The target is a SiaC family regulatory phosphoprotein domain-containing protein from Marinoscillum.

Target sequence: MNLITNPKHEKDEKLFSIKFVEPHNLLIIKGWSITPELNTYYQATREGIIRHLTINKGLTIYFSYELLHSVTTRFLYNIVQILNQFHVLGKRVKIYWVIDQYNEQLIELGTELKALSHFSFDLSLPSTTLSSLLD

Starting nanobody (VHH), numbered sequentially along the chain: QVQLQESGGGLVQAGGSLRLSCKASGITLSSILLTWYRQAPGKERELVALIFGGGGGLTVDSVKGRFTISRDNVQNTVYLEMNNLKPEDTAVYYCNALDYRRDVNYWGQGTQVTVSS

Modelled complex:
């Protein structure tokens, strides 16, 4: 299931996208948003992650946030807890926390999430690699 | 108000079977992630099995083939069927429900399982 926001419908908002590529066990979340629907997107994504991992062998998730919102932070802590459970159940889980440019808040949160993770959690710099995967 | 109540524990000989139940009230099972944990004396609580939505359950490797998690949406109850029990399965067993939409965890009070040699 692929969730993509259309940039042309968000004149006054930042681009935010969620792309779930099930055949490749891959989920990509990039950008940021303050849209009222953000929590709904996160609820759907969380359910999708859980459903995917009950059926499939693993999941690799790329997070490439530009700005943090409290809803996003809450979602991320919840996701790490869920992924720890699936890791214990033998699922192959990995997070790439991608930081384009120096951003102390993103580094700090990524470091905190990594410390809570029992699975592979990497802080990665180049969003250029992420763009290549999407293209 | 959400409540979880475990039952079905007890004393059993090695090789025996037990069926644990976790009855939920105040929440519907179809919308939550349900997990069985256990805690042996002097050890940390550990995950045993998990079930979500309409999917099948998952168990950790140490109990695979011996334990089965299932649910009954009509009775709003989750079960843990434990076969070929071993002394190392002795623990207090806890049911946990994660309401992933509200990001809230609920715990039962636990039920004792004791497996004698």
């Amino acid at each position: 299931m692929n969730l993509i926001t259309n940039p042309k419908h968000e004149k006054d908002e930042k681009l935010f996208s969620i792309k779930f590529v099930e055949p490749h066990n891959l989920l990509i979340i990039k950008g940021w948003s303050i849209t009222p629907e953000l929590n709904t997107y996160y609820q759907a994504t969380r359910e999708g992650i859980i459903r995917h991992l009950t059926i499939n062998k693993g999941l690799t998730i790329y997070f490439s946030y530009e700005l943090l919102h409290s809803v996003t932070t809450r979602f991320l802590y919840n996701i790490v807890q869920i992924l720890n459970q699936f890791h214990v159940l033998g699922k192959r889980v990995k997070i790439y926390w991608v930081i384009d440019q120096y951003n102390e808040q993103l580094i700090e949160l990524g470091t905190e999430l990594k410390a809570l993770s029992h699975f592979s959690f990497d802080l990665s710099l180049p969003s250029t690699t992420l763009s290549s995967l999407l293209d | 108000q959400v409540q979880l109540q475990e039952s079905g524990g007890g004393l059993v000989q090695a090789g025996g079977s037990l069926r644990l139940s976790c009855k939920a009230s105040g929440i519907t099972l179809s919308s939550i992630l349900l997990t069985w944990y256990r805690q042996a004396p002097g050890k940390e609580r550990e995950l045993v099995a998990l079930i979500f939505g309409g999917g099948g359950g998952l168990t950790v490797d140490s109990v695979k083939g011996r334990f089965t998690i299932s649910r009954d949406n009509v009775q709003n109850t989750v079960y843990l069927e434990m076969n070929n029990l071993k002394p190392e399965d002795t623990a207090v067993y806890y049911c946990n429900a994660l309401d992933y939409r509200r990001d809230v965890n609920y715990w039962g009070q636990g039920t004792q399982v004791t497996v004698s040699s």

All structures and outcomes here are computed predictions, not experimental measurements.

F52N, in CDR2, gets the call: better predicted binding than the starting design. The phenylalanine lies against target E47, I50 and R51, whereas the asparagine hydrogen-bonds to target T54, and binder L58 now packs against that threonine too. A short polar side chain able to pair with T54 seems to suit this spot better than a ring. This mutant becomes the baseline, the best design so far and the one the next mutation is made on.

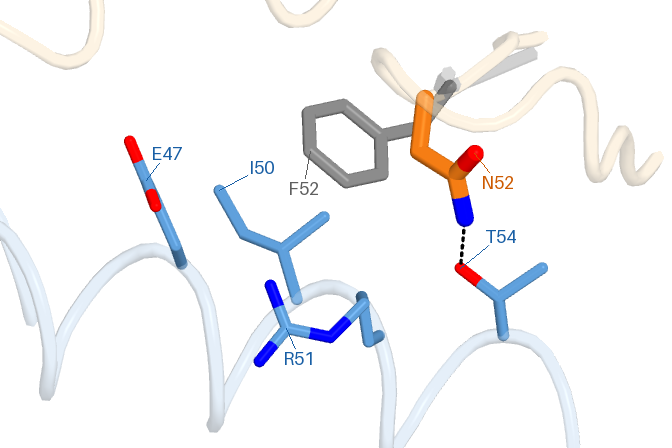
F52N, with the old side chain in gray, the new one in orange, and target E47, I50, R51 and T54 in blue. The close-ups each come from a single predicted structure, whose polar contacts are dashed; the description keeps to bonds found in a majority of the models.

The modelled interface after T59D, in CDR2, is plausibly less stable than the baseline's. Threonine and aspartate both only graze target L89, so the contacts do not explain the decline. T59 stays.

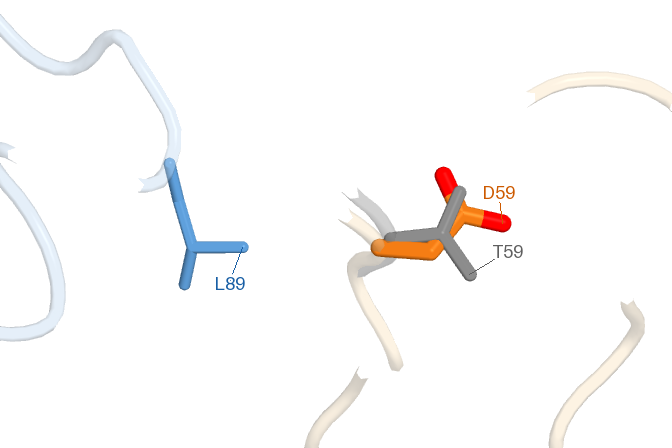
T59D beside target L89.

Introduce L98N in CDR3 and what you get is an improvement in predicted binding. The leucine rests on target I82, while the asparagine only brushes I82 and N78. Binder Y100 regains packing against target R46, and binder D103 loses its packing on target N78. A polar amide may fit these partly polar surroundings better, though its own contacts are too faint to establish that. L98N joins F52N in the baseline.

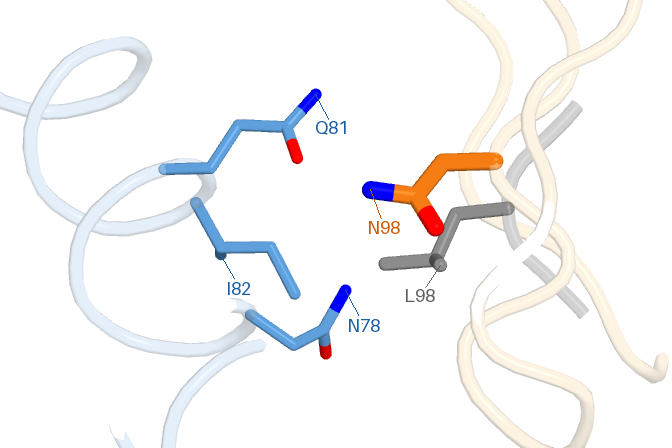
L98N with target N78, Q81 and I82.

Bottom line on D103E, in CDR3: predicted binding is essentially unaffected. The aspartate hardly reaches target R46, R74 and N78. The longer glutamate forms salt bridges with both arginines and packs against R74 and N78. The cost of ordering and desolvating a flexible, charged side chain may cancel that gain. The baseline keeps D103.

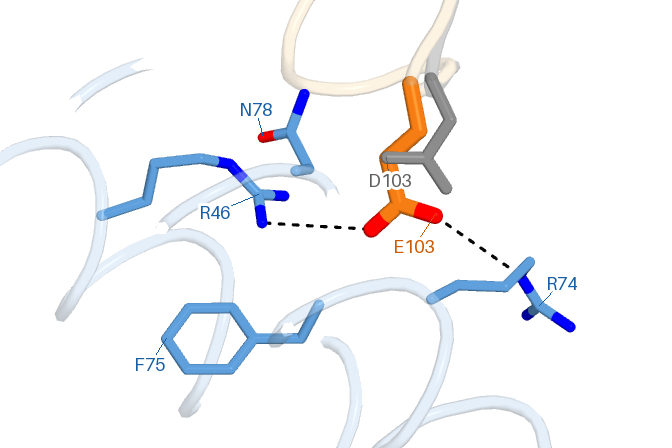
D103E with target R46, R74, F75 and N78.

N98Q leaves the binder's predicted hold on the target about as it is in the baseline. The extra methylene trades glancing contact with target N78 and I82 for a hydrogen bond to target Q85. Either amide appears acceptable at this CDR3 position, and N98 is retained.

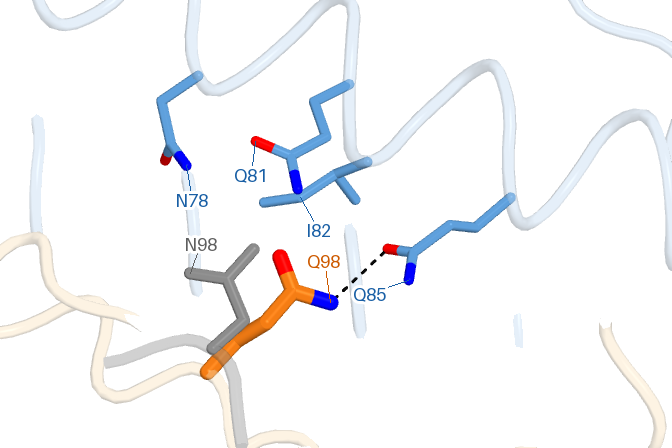
N98Q with target N78, Q81, I82 and Q85.

For R101E, in CDR3, the computed call is better. The arginine packs against target Q43, and the glutamate keeps that packing while adding a hydrogen bond to it. Contacts shift along the loop as well: binder N98 gains hydrogen bonds to target R46 and N78, and binder Y100 picks up target Q43 while giving up I50 and its backbone hydrogen bond to R46. With target R46 and R74 nearby, a negative charge probably suits this patch better than a positive one. R101E is carried forward in the baseline.

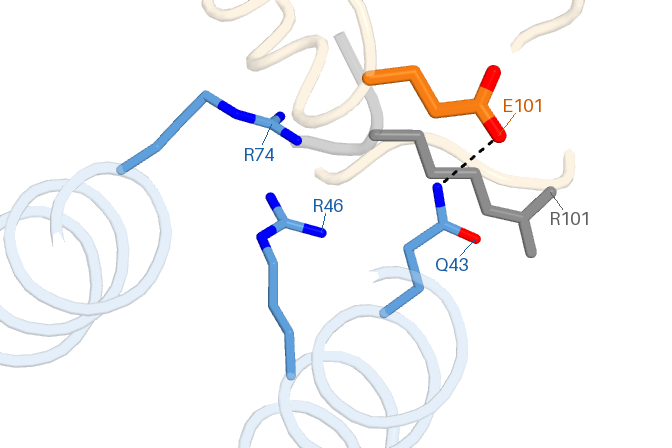
R101E with target Q43, R46 and R74.

After L33F, in CDR1, the interface is predicted to be far less stable. The leucine sits against target I50 and I82. The phenylalanine keeps I50 but exchanges I82 for Q85 and F86, and binder N105 loses its hydrogen bond to target Q81. The ring is likely too bulky for this hydrophobic spot and disturbs the fit around it. L33 stays.

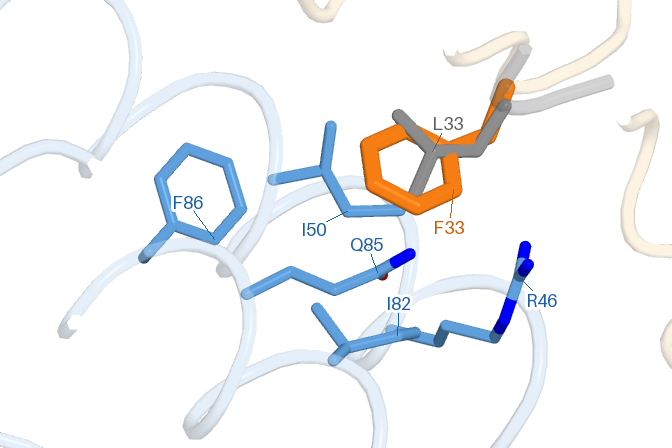
L33F with target I50, I82, Q85 and F86.

Introduce Y100R in CDR3 and the result is a large decline in predicted binding. The tyrosine packs against target Q43, R46, F75 and N78 and has a backbone hydrogen bond to R74. The arginine instead forms a salt bridge with target E47, packs on R46 and E47, and makes backbone hydrogen bonds to Q43 and R46. Binder D103 gains a salt bridge to target R46, but binder N52 and L58 lose their packing on target I50 and T54, respectively, and binder E101 loses its hydrogen bond to target Q43. The new charge pairs apparently cannot replace the ring's broad packing, and the mutant is dropped.

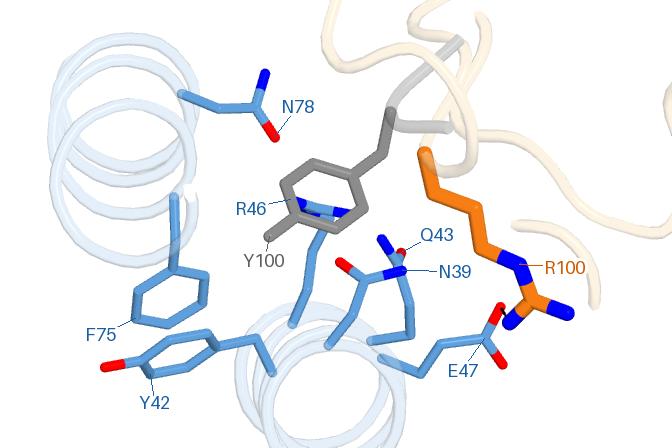
Y100R with target Q43, R46, E47, F75 and N78.

Bottom line on L58F, in CDR2: much poorer predicted binding. The leucine nestles among target T54, F86, L89 and K91. The mutant cannot be placed reliably on the target, so its contacts are unknown. A rigid ring may simply not fit the space that leucine fills. L58 remains.

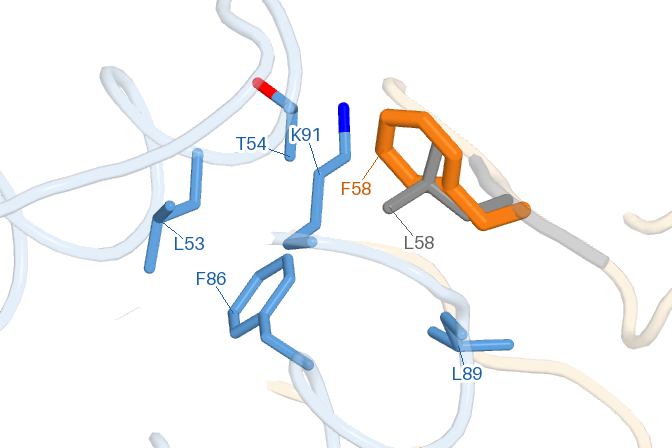
L58F with target L53, T54, F86, L89 and K91.

L50Y, also in CDR2, leaves the binder's modelled hold far looser than the baseline's. The leucine covers target F86 and L89, while the tyrosine mutant yields no trustworthy bound arrangement. A large ring with a polar hydroxyl is plausibly hard to accommodate on this hydrophobic patch. The baseline keeps L50.

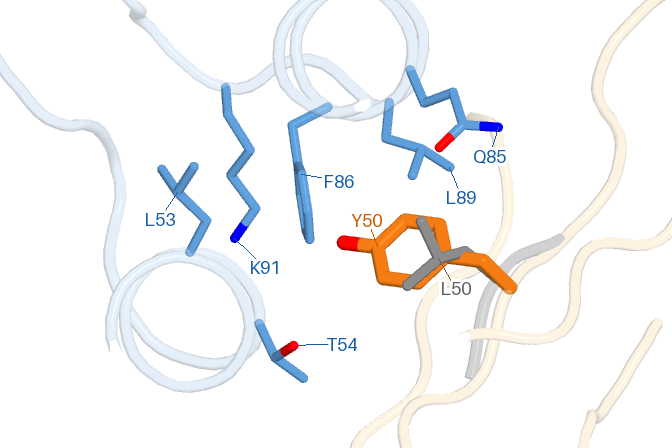
L50Y laid onto the earlier design's pose, with target L53, T54, Q85, F86, L89 and K91.

On N52Q, the predicted call is far worse. In the baseline, the asparagine packs against target I50 and hydrogen-bonds to T54. The glutamine touches both but makes no such bond, and binder L58 loses its packing on target T54. As with the original phenylalanine, the hydrogen bond and the L58 contact are missing together, which suggests that they depend on asparagine's shorter reach. N52 stays.

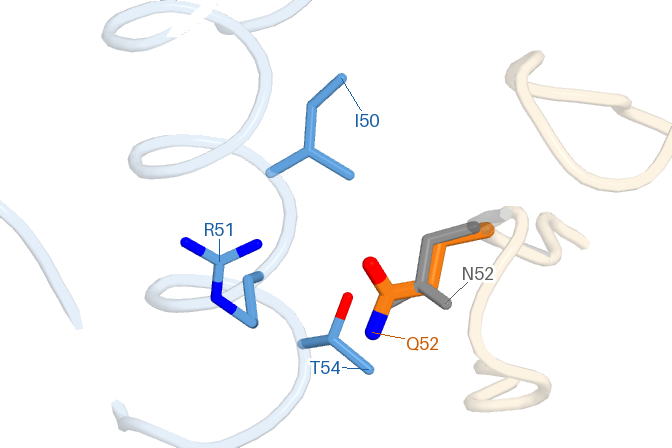
N52Q with target I50, R51 and T54.

The modelled interface after E101D is plausibly as stable as before. The aspartate preserves the hydrogen bond to target Q43 without the glutamate's packing there, and binder N52 slips off target I50. Negative charge and the bond to Q43 seem to matter more than side-chain length. With no clear gain, the baseline retains E101.

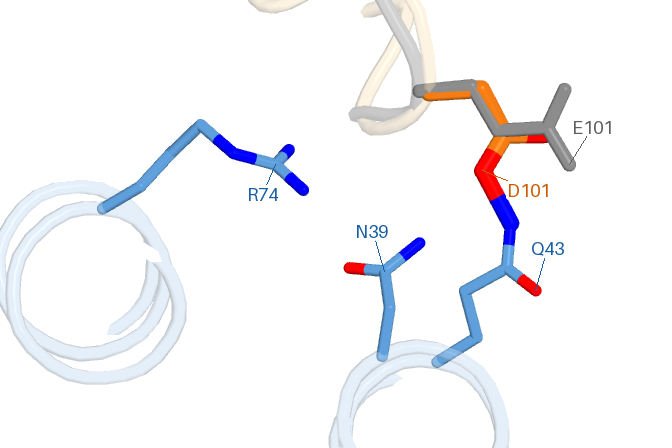
E101D with target N39, Q43 and R74.

Put G57Y into CDR2 and what you get is a steep fall in predicted binding. Like the glycine, the tyrosine only skims target T54. Binder T35 gains a hydrogen bond to target Q85, and binder Y100 loses its backbone bond to target R74. These changes hardly explain so large an effect, though the loop may need a backbone shape that favors glycine. G57 is kept.

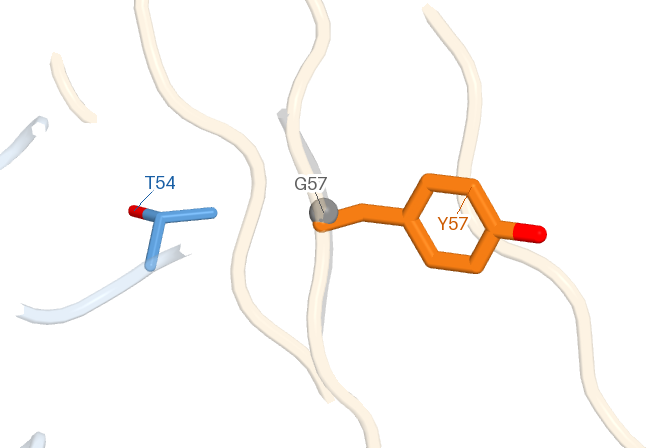
G57Y beside target T54.

Bottom line on Y100P: poorer predicted binding. Of the tyrosine's contacts with target Q43, R46, R74, F75 and N78, proline retains only the packing on R46. Binder E101 also loses its hydrogen bond and packing with target Q43, and binder D103 comes away from target R74. Removing the aromatic ring and constraining the backbone probably both contribute. The mutation is not adopted.

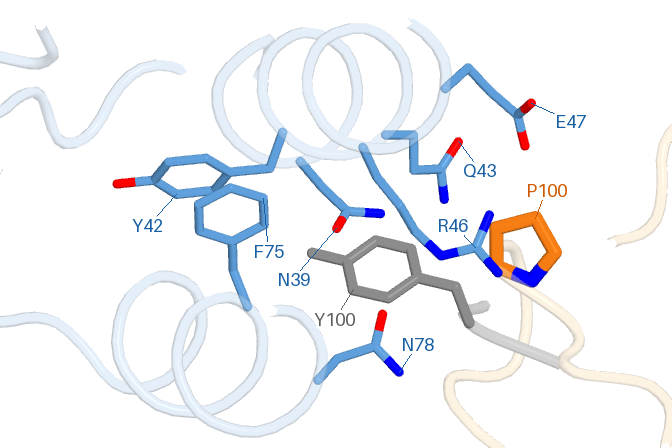
Y100P with target Q43, R46, F75 and N78.

G56L, in CDR2, leaves the expected hold on the target roughly as it was. Where the glycine scarcely meets target T54, the leucine packs against T54 and I55, but binder N52 loses its packing on target I50. There appears to be room for a side chain here, with no net benefit from this one. G56 remains.

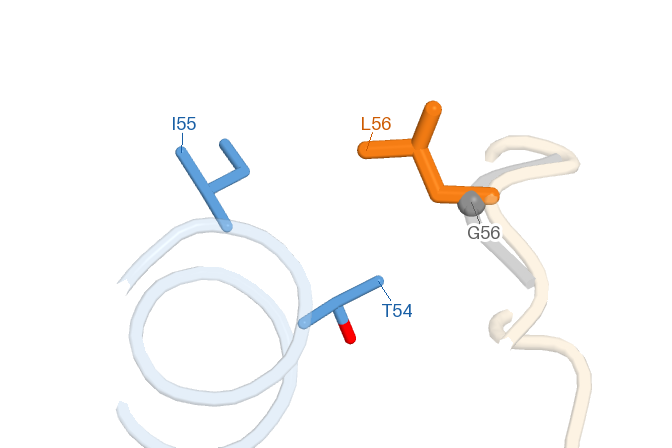
G56L with target T54 and I55.

For L50M, the call is no real difference in predicted binding. The methionine keeps the leucine's contacts with target F86 and L89 and also reaches Q85. Set beside the tyrosine mutant, this suggests that the site accepts hydrophobic side chains of about leucine's size. The baseline stays with L50.

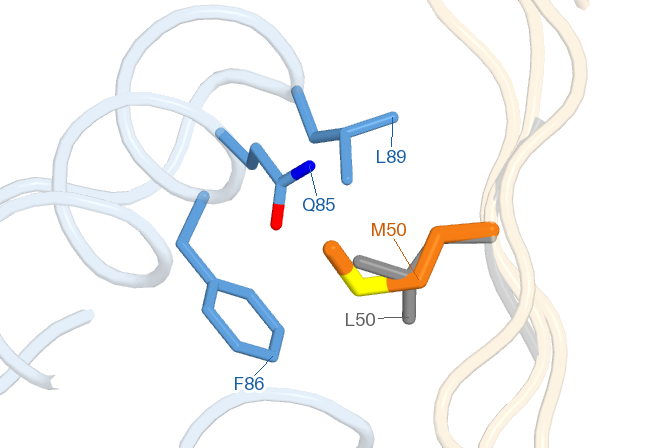
L50M with target Q85, F86 and L89.

With Y100K, the computed interface is plausibly much less stable. The lysine packs against target R46 and makes a backbone hydrogen bond to it, but lacks the tyrosine's contacts with Q43, R74, F75 and N78. Binder E101 loses packing on target Q43, while binder T35 gains a hydrogen bond to target Q85. Every replacement tried here loses the ring's packing, and lysine and arginine may fare worse than proline because they also bring positive charge near target R46 and R74. Y100 stays.

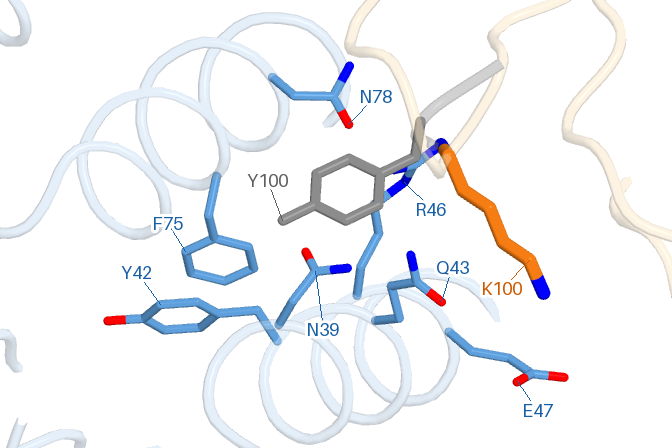
Y100K with target Q43, R46, E47, F75 and N78.

Bottom line on N105Q, in CDR3: weaker predicted binding. The asparagine hydrogen-bonds to target Q81, whereas the glutamine finds no lasting partner on the target. Binder Y100 gains packing on target I82 as binder L33 loses it. Binder N52 also leaves target I50, and binder N98 loses its hydrogen bond to target R46. The longer amide probably misses the geometry needed to pair with Q81, and N105 is retained.

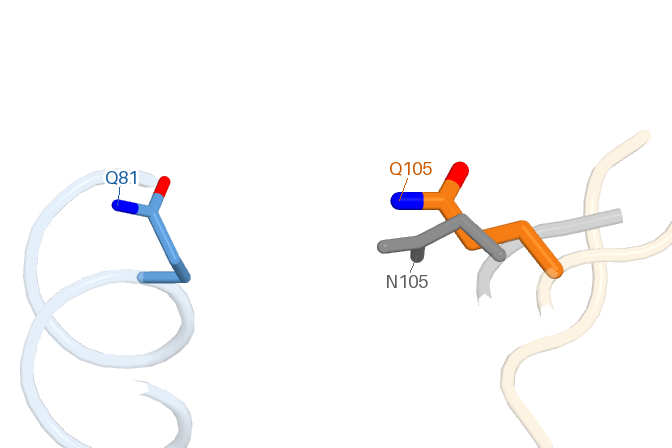
N105Q beside target Q81.

The best design overall carries F52N, L98N and R101E. It is predicted to bind far better than the starting nanobody, and its interface is modelled with confidence.

Final sequence: QVQLQESGGGLVQAGGSLRLSCKASGITLSSILLTWYRQAPGKERELVALINGGGGGLTVDSVKGRFTISRDNVQNTVYLEMNNLKPEDTAVYYCNANDYERDVNYWGQGTQVTVSS

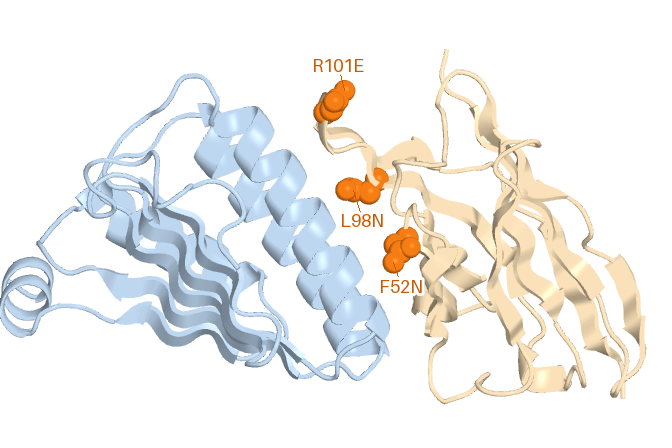
The whole final complex, with the target in pale blue, the binder in pale orange and the side chains that differ from the start as orange spheres.

Against this target, the predictions favor medium-sized aliphatic side chains over the hydrophobic surface formed by target I50, I82, F86 and L89. Binder L33, L50 and L58 fill that role, with methionine tolerated at 50, and the aromatic replacement tried at each is strongly disfavored. In the binder's framework, Y37 hydrogen-bonds to target Q85 and L47 lies against target Q85, V88 and L89, although neither position is tested by mutation.

At the polar sites, the predictions favor asparagine at binder 52 and 105, pairing with target T54 and Q81 respectively, and glutamine is a poor substitute at both. Binder 98 is more permissive and takes either amide. Around target Q43, R46 and R74, the favored arrangement is tyrosine at binder 100, which also reaches target F75 and N78, followed by an acidic residue of either length at 101.

The changes to avoid, on these predictions, also include positive charge at binder 100 or 101, proline at 100, tyrosine at 57 and aspartate at 59. Added contacts alone are a weak guide, since neither the salt bridges of D103E nor the extra packing of G56L improves predicted binding.